# Designing an antibody against a DUF1400 protein

The target is a DUF1400 domain-containing protein from *Thermostichus lividus*.

Target sequence: MLSSVLVTIGAIAPGLAAETLNLVFGAQSQQGIQIPVADLRAYAETGTASGNLKLMLSMATPEQQAEFRQLLSLPFPVTAEQLQTLASNNKGEDLLKAVAAATLRPDSEGIAALKTAMMKGLEAEGGLTLLAFLDAYPESTMTIDIMQMQAILEANKPLMEQYLSRQQQPAN

Starting antibody Fv, numbered sequentially along each chain: VH: QVQLVQSGAEVKKPGSSVKVSCKVSGGNIKYYFINWVRQAPGQGLEWMGRIIPVPGTINYAQKFQGRVTITADESTSTAYMELSSLRSEDTAVYYCARRSPLFYGIIWGQGTMVTVSS VL: DIQMTQSPSSLSASVGDRVTITCQASQDIYNNLNWYQHKPGKAPNLLISDATKLQTGVPSRFSGSGSGTHFTFTISSLQPEDIATYYCQHNSFSSPWTFGQGTKLEIK

In silico complex, binder last:
Amino acid sequence: MLSSVLVTIGAIAPGLAAETLNLVFGAQSQQGIQIPVADLRAYAETGTASGNLKLMLSMATPEQQAEFRQLLSLPFPVTAEQLQTLASNNKGEDLLKAVAAATLRPDSEGIAALKTAMMKGLEAEGGLTLLAFLDAYPESTMTIDIMQMQAILEANKPLMEQYLSRQQQPAN
Amino acid sequence: QVQLVQSGAEVKKPGSSVKVSCKVSGGNIKYYFINWVRQAPGQGLEWMGRIIPVPGTINYAQKFQGRVTITADESTSTAYMELSSLRSEDTAVYYCARRSPLFYGIIWGQGTMVTVSS
Amino acid sequence: DIQMTQSPSSLSASVGDRVTITCQASQDIYNNLNWYQHKPGKAPNLLISDATKLQTGVPSRFSGSGSGTHFTFTISSLQPEDIATYYCQHNSFSSPWTFGQGTKLEIK
Repeated sequence: MLSSVLVTIGAIAPGLAAETLNLVFGAQSQQGIQIPVADLRAYAETGTASGNLKLMLSMATPEQQAEFRQLLSLPFPVTAEQLQTLASNNKGEDLLKAVAAATLRPDSEGIAALKTAMMKGLEAEGGLTLLAFLDAYPESTMTIDIMQMQAILEANKPLMEQYLSRQQQPAN
Repeated sequence: QVQLVQSGAEVKKPGSSVKVSCKVSGGNIKYYFINWVRQAPGQGLEWMGRIIPVPGTINYAQKFQGRVTITADESTSTAYMELSSLRSEDTAVYYCARRSPLFYGIIWGQGTMVTVSS
Repeated sequence: DIQMTQSPSSLSASVGDRVTITCQASQDIYNNLNWYQHKPGKAPNLLISDATKLQTGVPSRFSGSGSGTHFTFTISSLQPEDIATYYCQHNSFSSPWTFGQGTKLEIK
């Protein structure tokens, strides 16, 4: 009986996972391209894209489509200790603030949502993938301002290339 | 295969306006970043501005602010660049170029020659 | 705005020569640099993206190197069809595109 109450409380509190990825083009635009996370997962698993995901992918070359599909399920090669270190140094803190702003949540709640998604996503059986991150994101919709996010990626290309070069290692 | 097909060459008088079209063939203009670049004879390539047709976000180069208008029509998959108050130094080939929001790569239109002469 | 300074402004070389063109950015642009070949009456032709990535269908005699503020474009063995003007470009998603002044390449 007490265990039923605890299960109910747990199911109410953080049962949220991102169901929708909402891509906007500029912080003042609240209308964007909505992509169901289920469509991303189906694409990762089967290679079949539907809806707005299919529209977005039609702009990519076959090589870019294959790279994006692989990236959805590629675990970041990080430990919980490394993520904690990132969150506690100046560069990591600045990066988290920038990413939070790009999600149109530049406040402490937006930063906390990112930390929660990273730490809980790391516990996933396949590791911290983009899909695991979305499953751990504590809101039903994750909004991303593509203008801000691309600026972050462009400013951090050496780090991204270092990460991507590691994914070329054979899976063991 | 996606192609950007531009409107034909134009001859214009000083003080008039020109509107160049750029149709996306084999794809949909929705969510493309359409850039406009020109080259005057004997000059380099010069960026004029860009549009993201949905939601219609527009950025102009400072040099052209106030004379250039960039628009898009999603229903016809066509972007437009209009340059007003034309001068002889606006004689150039005008290009549209597409970039996707998530994927690297640029596709160029064939160019549109605009000649401004008395 | 980021300024791109390209040199030389013109270059004359013989078939078979190694040709080198440089581009310098006014600030660190990491590897966000493209190289274009532009022939009269044609659209600009993207040869190299992200400083070093050769585009599909581009001959292997073309290459690019560098990062940060200094970039180099090389033709290992010049061919007659390589007569063109070459441009570097800071290709940014979030910032205005900026082009170098161009290098007019001629065959002796």

All structures and mutation effects described here come from computational prediction rather than measurement.

## The heavy-chain loops and light-chain position 32

The first mutant changes heavy-chain Y to L at position 32, P to N at 101 and F to V at 103. It is a poorer predicted binder. In the parent sequence, Y32 rests on target M59, P101 on F25, M56 and M59, and F103 on L57, A60 and Q64. Losing these rings plausibly costs hydrophobic contact, but the mutant cannot be placed reliably.

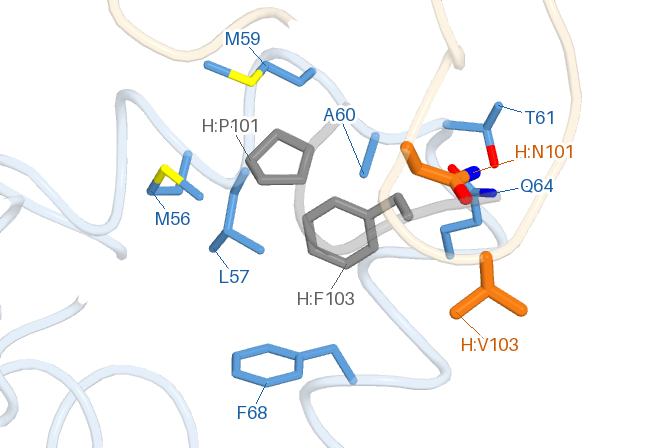
Heavy-chain P to N at 101 and F to V at 103, overlaid on the parent's pose near target M56, M59 and Q64, with old side chains gray, new ones orange and target residues blue. Only one of the repeated predictions is pictured each time, with dashes for its possible hydrogen bonds; the text goes by what most predictions agree on, which may be fewer bonds.

Pairing heavy-chain Y to N at position 31 with light-chain N to L at 32 gives a poorer predicted binder. Y31 lies against target I33, L55, M56 and M59, a greasy patch ill suited to asparagine. N32 hydrogen-bonds to target K157, which leucine's side chain cannot do. With the pose uncertain, either loss could be responsible.

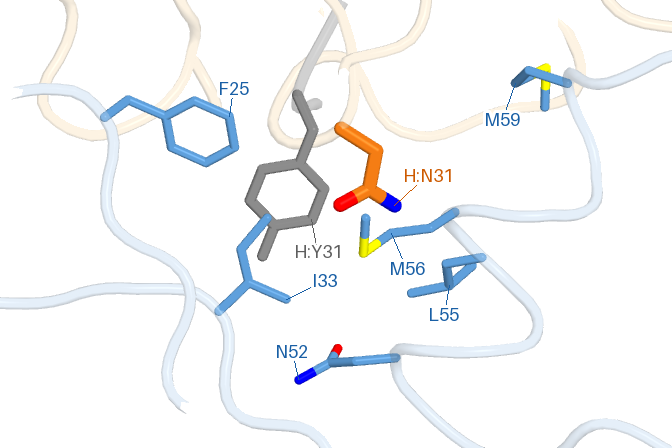
Heavy-chain Y to N at 31, near target I33, L55, M56 and M59.

On its own, light-chain N to W at position 32 also makes a poorer predicted binder. No dependable pose emerges, but a small polar partner for target K157 seems preferable to a bulky ring.

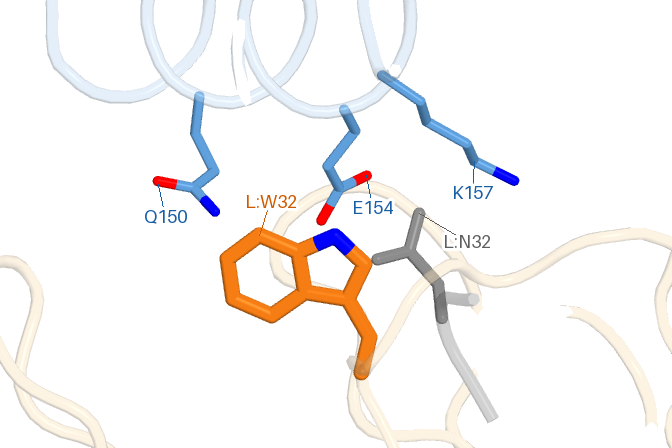
Light-chain N to W at 32, near target Q150, E154 and K157.

## Heavy-chain position 102 and the light-chain rim

Next come heavy-chain N to V at position 28, T to Y at 57 and L to Y at 102. The result is a poorer predicted binder. In the parent, N28 grazes target L55, T57 hydrogen-bonds to the backbone of F25, and L102 touches M56. Where the replacements sit is unclear, so the cause stays open.

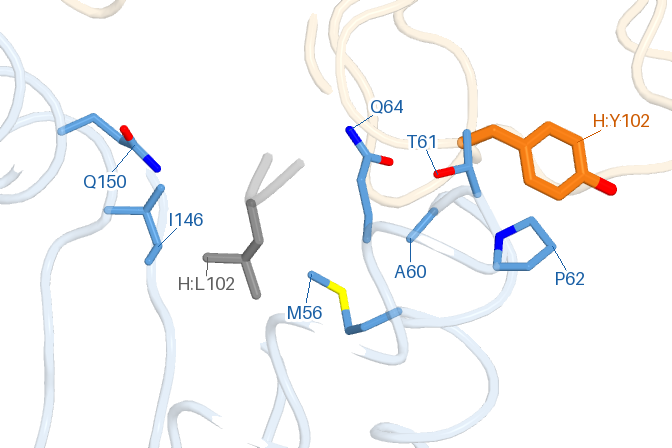
Heavy-chain L to Y at 102, overlaid on the parent's pose near target M56, I146 and Q150.

Heavy-chain L to F at position 102 yields a far better predicted binder. Where leucine meets only target M56, phenylalanine reaches L23, F25, I33, M56, M59 and I146. Its flat, nonpolar ring appears to fill a hydrophobic pocket. Heavy-chain F103 also gains contact with M56, while T57 loses its hydrogen bond. This becomes the parent sequence.

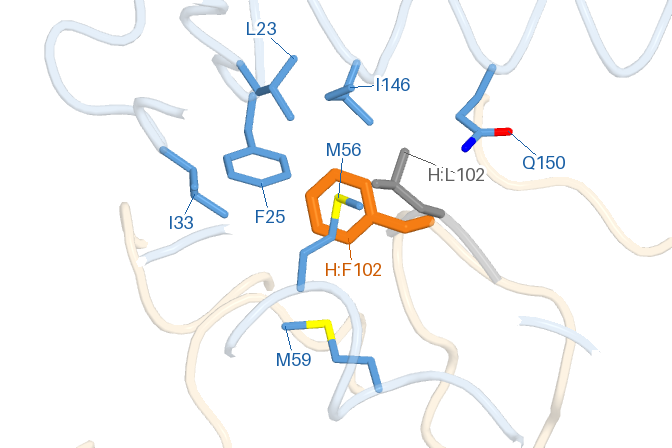
Heavy-chain L to F at 102, among target L23, F25, I33, M56, M59 and I146.

With light-chain Y to F at position 30, the mutant is neither a better nor a poorer predicted binder. The ring keeps contact with target A155 and loses P158. The hydroxyl seems to add little at this stage, and the parent keeps Y30.

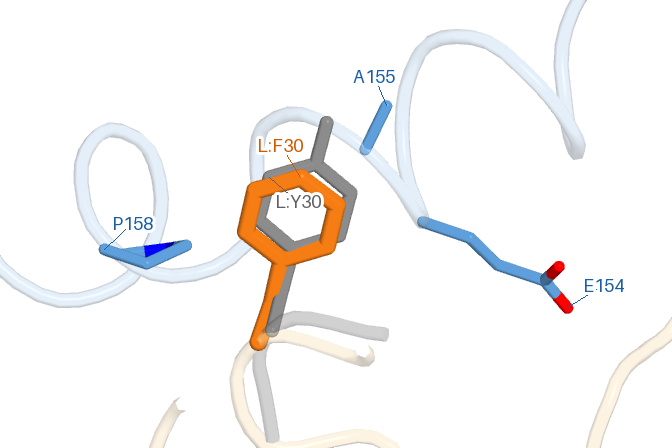
Light-chain Y to F at 30, near target A155 and P158.

Another mutant combines heavy-chain R to A at position 50 and F to W at 102 with light-chain S to D at 94. It is a much poorer predicted binder and has no trustworthy pose. Tryptophan may be too large for the pocket. However, R50's glancing contact with target M147 is also at stake, and aspartate puts a charge where S94 meets target A151.

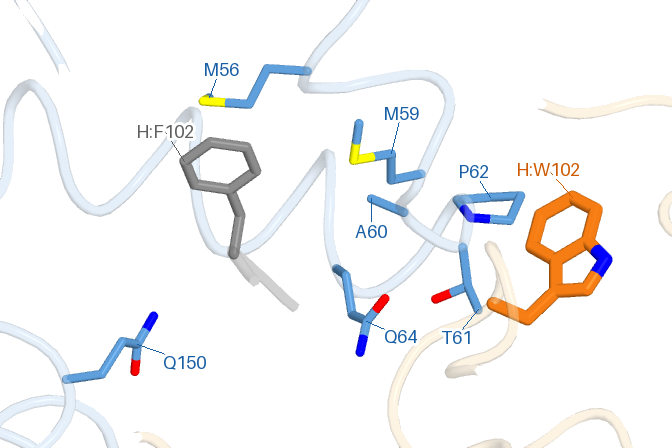
Heavy-chain F to W at 102, overlaid on the parent's pose near target M56, M59 and Q150.

Heavy-chain F to Q at position 102, together with light-chain K to Q at 53, produces a far poorer predicted binder. The pocket's ring gives way to a polar amide, and K53's salt bridge to target E161 can no longer form. Both could hurt, though the pose is too uncertain to say.

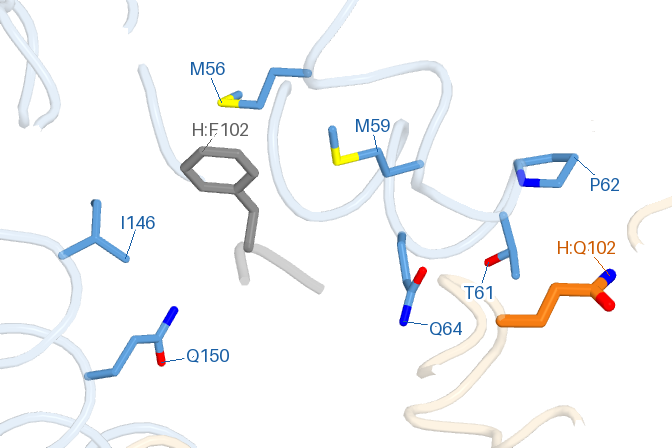
Heavy-chain F to Q at 102, overlaid on the parent's pose near target M56, M59 and I146.

## Around target M147 and E154

Changing heavy-chain F to W at position 33 and R to Q at 99 makes a better predicted binder. Both rings touch target M147, and tryptophan may offer its flexible side chain a broader surface. R99 only skims target E154 in this parent, and Q99 makes no consistent contact. Meanwhile, heavy-chain F103 picks up target F68 and S100 loses M59. Neither mutation can be credited alone, and both carry forward.

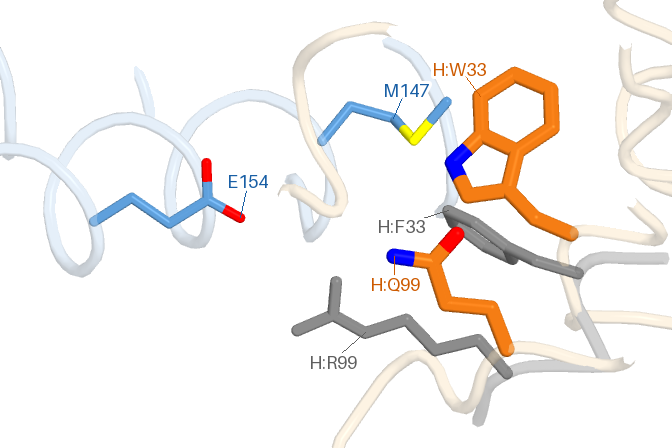
Heavy-chain F to W at 33 and R to Q at 99, near target M147 and E154.

The following mutant has heavy-chain P to A at position 55, plus light-chain N to F at 91 and S to T at 94. It is a better predicted binder. A55 keeps proline's contact with target F25, and neither residue at 91 steadily touches the target. T94 trades serine's contact with A151 and hydrogen bonds to E154 for contact with M147. Nearby, heavy-chain Y31 gains target L55, and V54 shifts from Q31 to F25. These exchanges do not clearly explain the gain. All three mutations join the parent sequence.

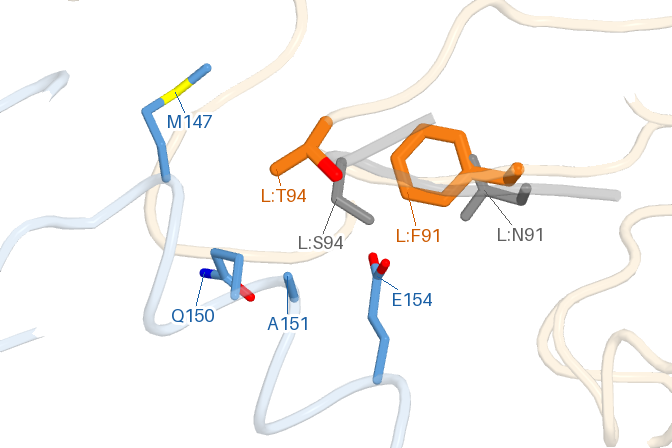
Light-chain S to T at 94 and N to F at 91, with target M147, A151 and E154.

## The F25 pocket and the K157 patch

Combining heavy-chain Y to V at position 31 with light-chain N to T at 31 and N to Y at 32 leaves a poorer predicted binder. Valine retains target I33, L55 and M59 but misses F25. Both asparagines hydrogen-bond to target K157, and N31 also to E161. Their replacements touch these residues without those bonds, a loss that new hydrogen bonds elsewhere apparently fail to offset.

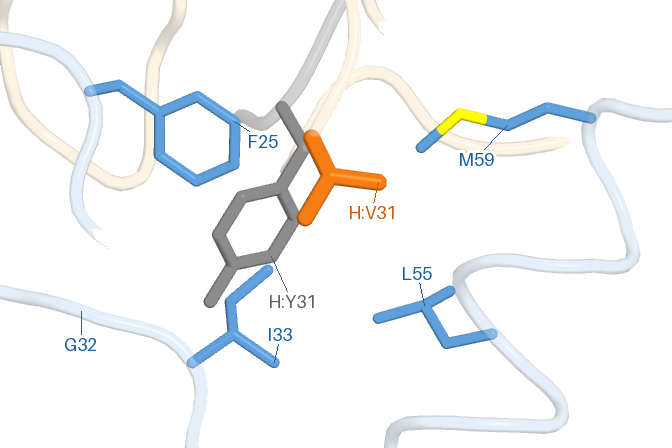
Heavy-chain Y to V at 31, near target F25, I33, L55 and M59.

Heavy-chain F to I at position 102 comes next, with light-chain Y to T at 30 and D to S at 50. This is a poorer predicted binder. Isoleucine keeps target M56 and I146 and adds a backbone hydrogen bond to Q150, but leaves the rest of the pocket untouched. Y30's contacts with target K157, P158 and E161 disappear, as does D50's salt bridge to K157. Any of these losses could contribute.

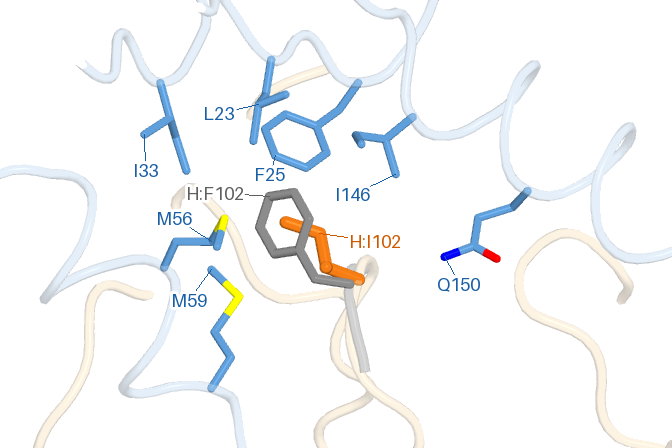
Heavy-chain F to I at 102, with target F25, M56, I146 and Q150.

A mutant carrying heavy-chain K to N at position 30, F to E at 102 and light-chain T to L at 94 is a much poorer predicted binder. Its pose is unresolved. Burying glutamate's charge in a nonpolar pocket would be costly, but K30's hydrogen bond to target Q31 and T94's contact with M147 may suffer too.

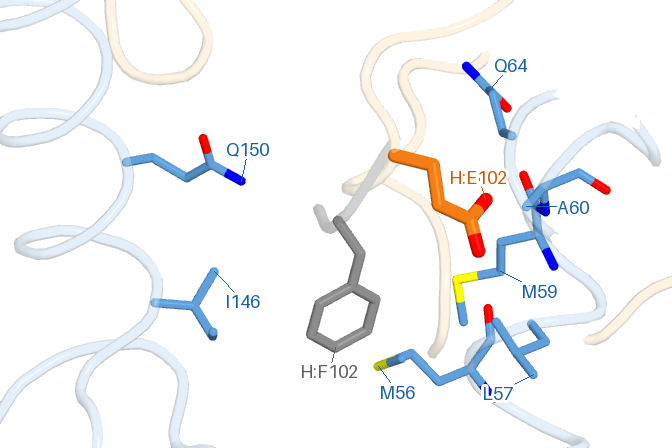
Heavy-chain F to E at 102, overlaid on the parent's pose near target M56, M59 and I146.

Heavy-chain S to A at position 100 and F to Y at 102, alongside light-chain Y to F at 30, give a poorer predicted binder. A100 only brushes target M59, which serine contacts more fully. Y102 loses target L23 and I33, perhaps because its hydroxyl fits poorly among them. F30 still touches target E161 but lacks the hydrogen bond that Y30 makes in this parent.

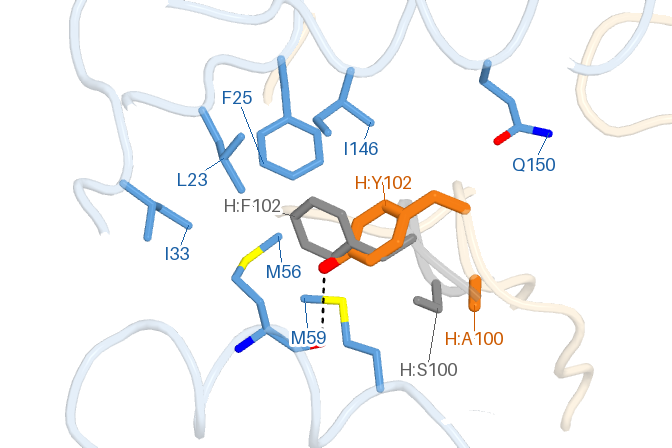
Heavy-chain F to Y at 102 and S to A at 100, near target L23, F25, I33 and M59.

## What this target wants

The best design carries heavy-chain W33, A55, Q99 and F102 with light-chain F91 and T94. It is a far better predicted binder than the starting antibody, and its interface is modelled with confidence.

Final sequence: VH: QVQLVQSGAEVKKPGSSVKVSCKVSGGNIKYYWINWVRQAPGQGLEWMGRIIPVAGTINYAQKFQGRVTITADESTSTAYMELSSLRSEDTAVYYCARQSPFFYGIIWGQGTMVTVSS VL: DIQMTQSPSSLSASVGDRVTITCQASQDIYNNLNWYQHKPGKAPNLLISDATKLQTGVPSRFSGSGSGTHFTFTISSLQPEDIATYYCQHFSFTSPWTFGQGTKLEIK

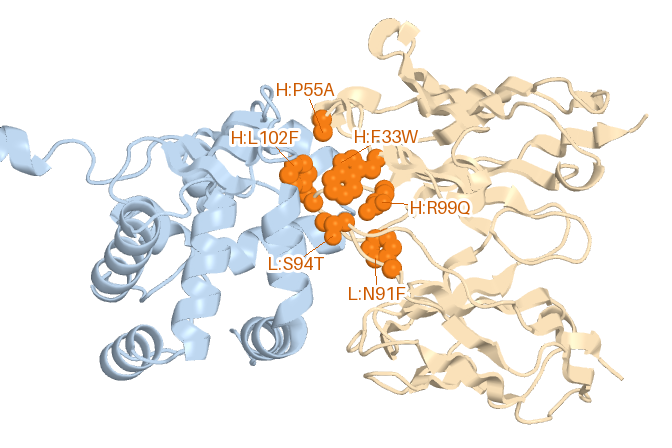
The final complex, with the target pale blue, the antibody pale orange and the mutated side chains as orange spheres.

Above all, the predictions favor phenylalanine at heavy-chain 102, in the pocket lined by target L23, F25, I33, M56, M59 and I146. Mutants with larger, polar, charged or branched replacements all fare worse, though each also carries other mutations. Around it, the predictions favor keeping the rings of heavy-chain Y31, Y32, P101 and F103 against the surface around target M59. Heavy-chain W33 and light-chain T94 suit target M147, although neither is tested alone.

The light chain mostly needs polar partners: D50, N31 and N32 for target K157, Y30 and N31 for E161, and S92 for E154. The predictions argue against charge in the hydrophobic pocket, bulk at light-chain 32, and giving up the bonds around K157.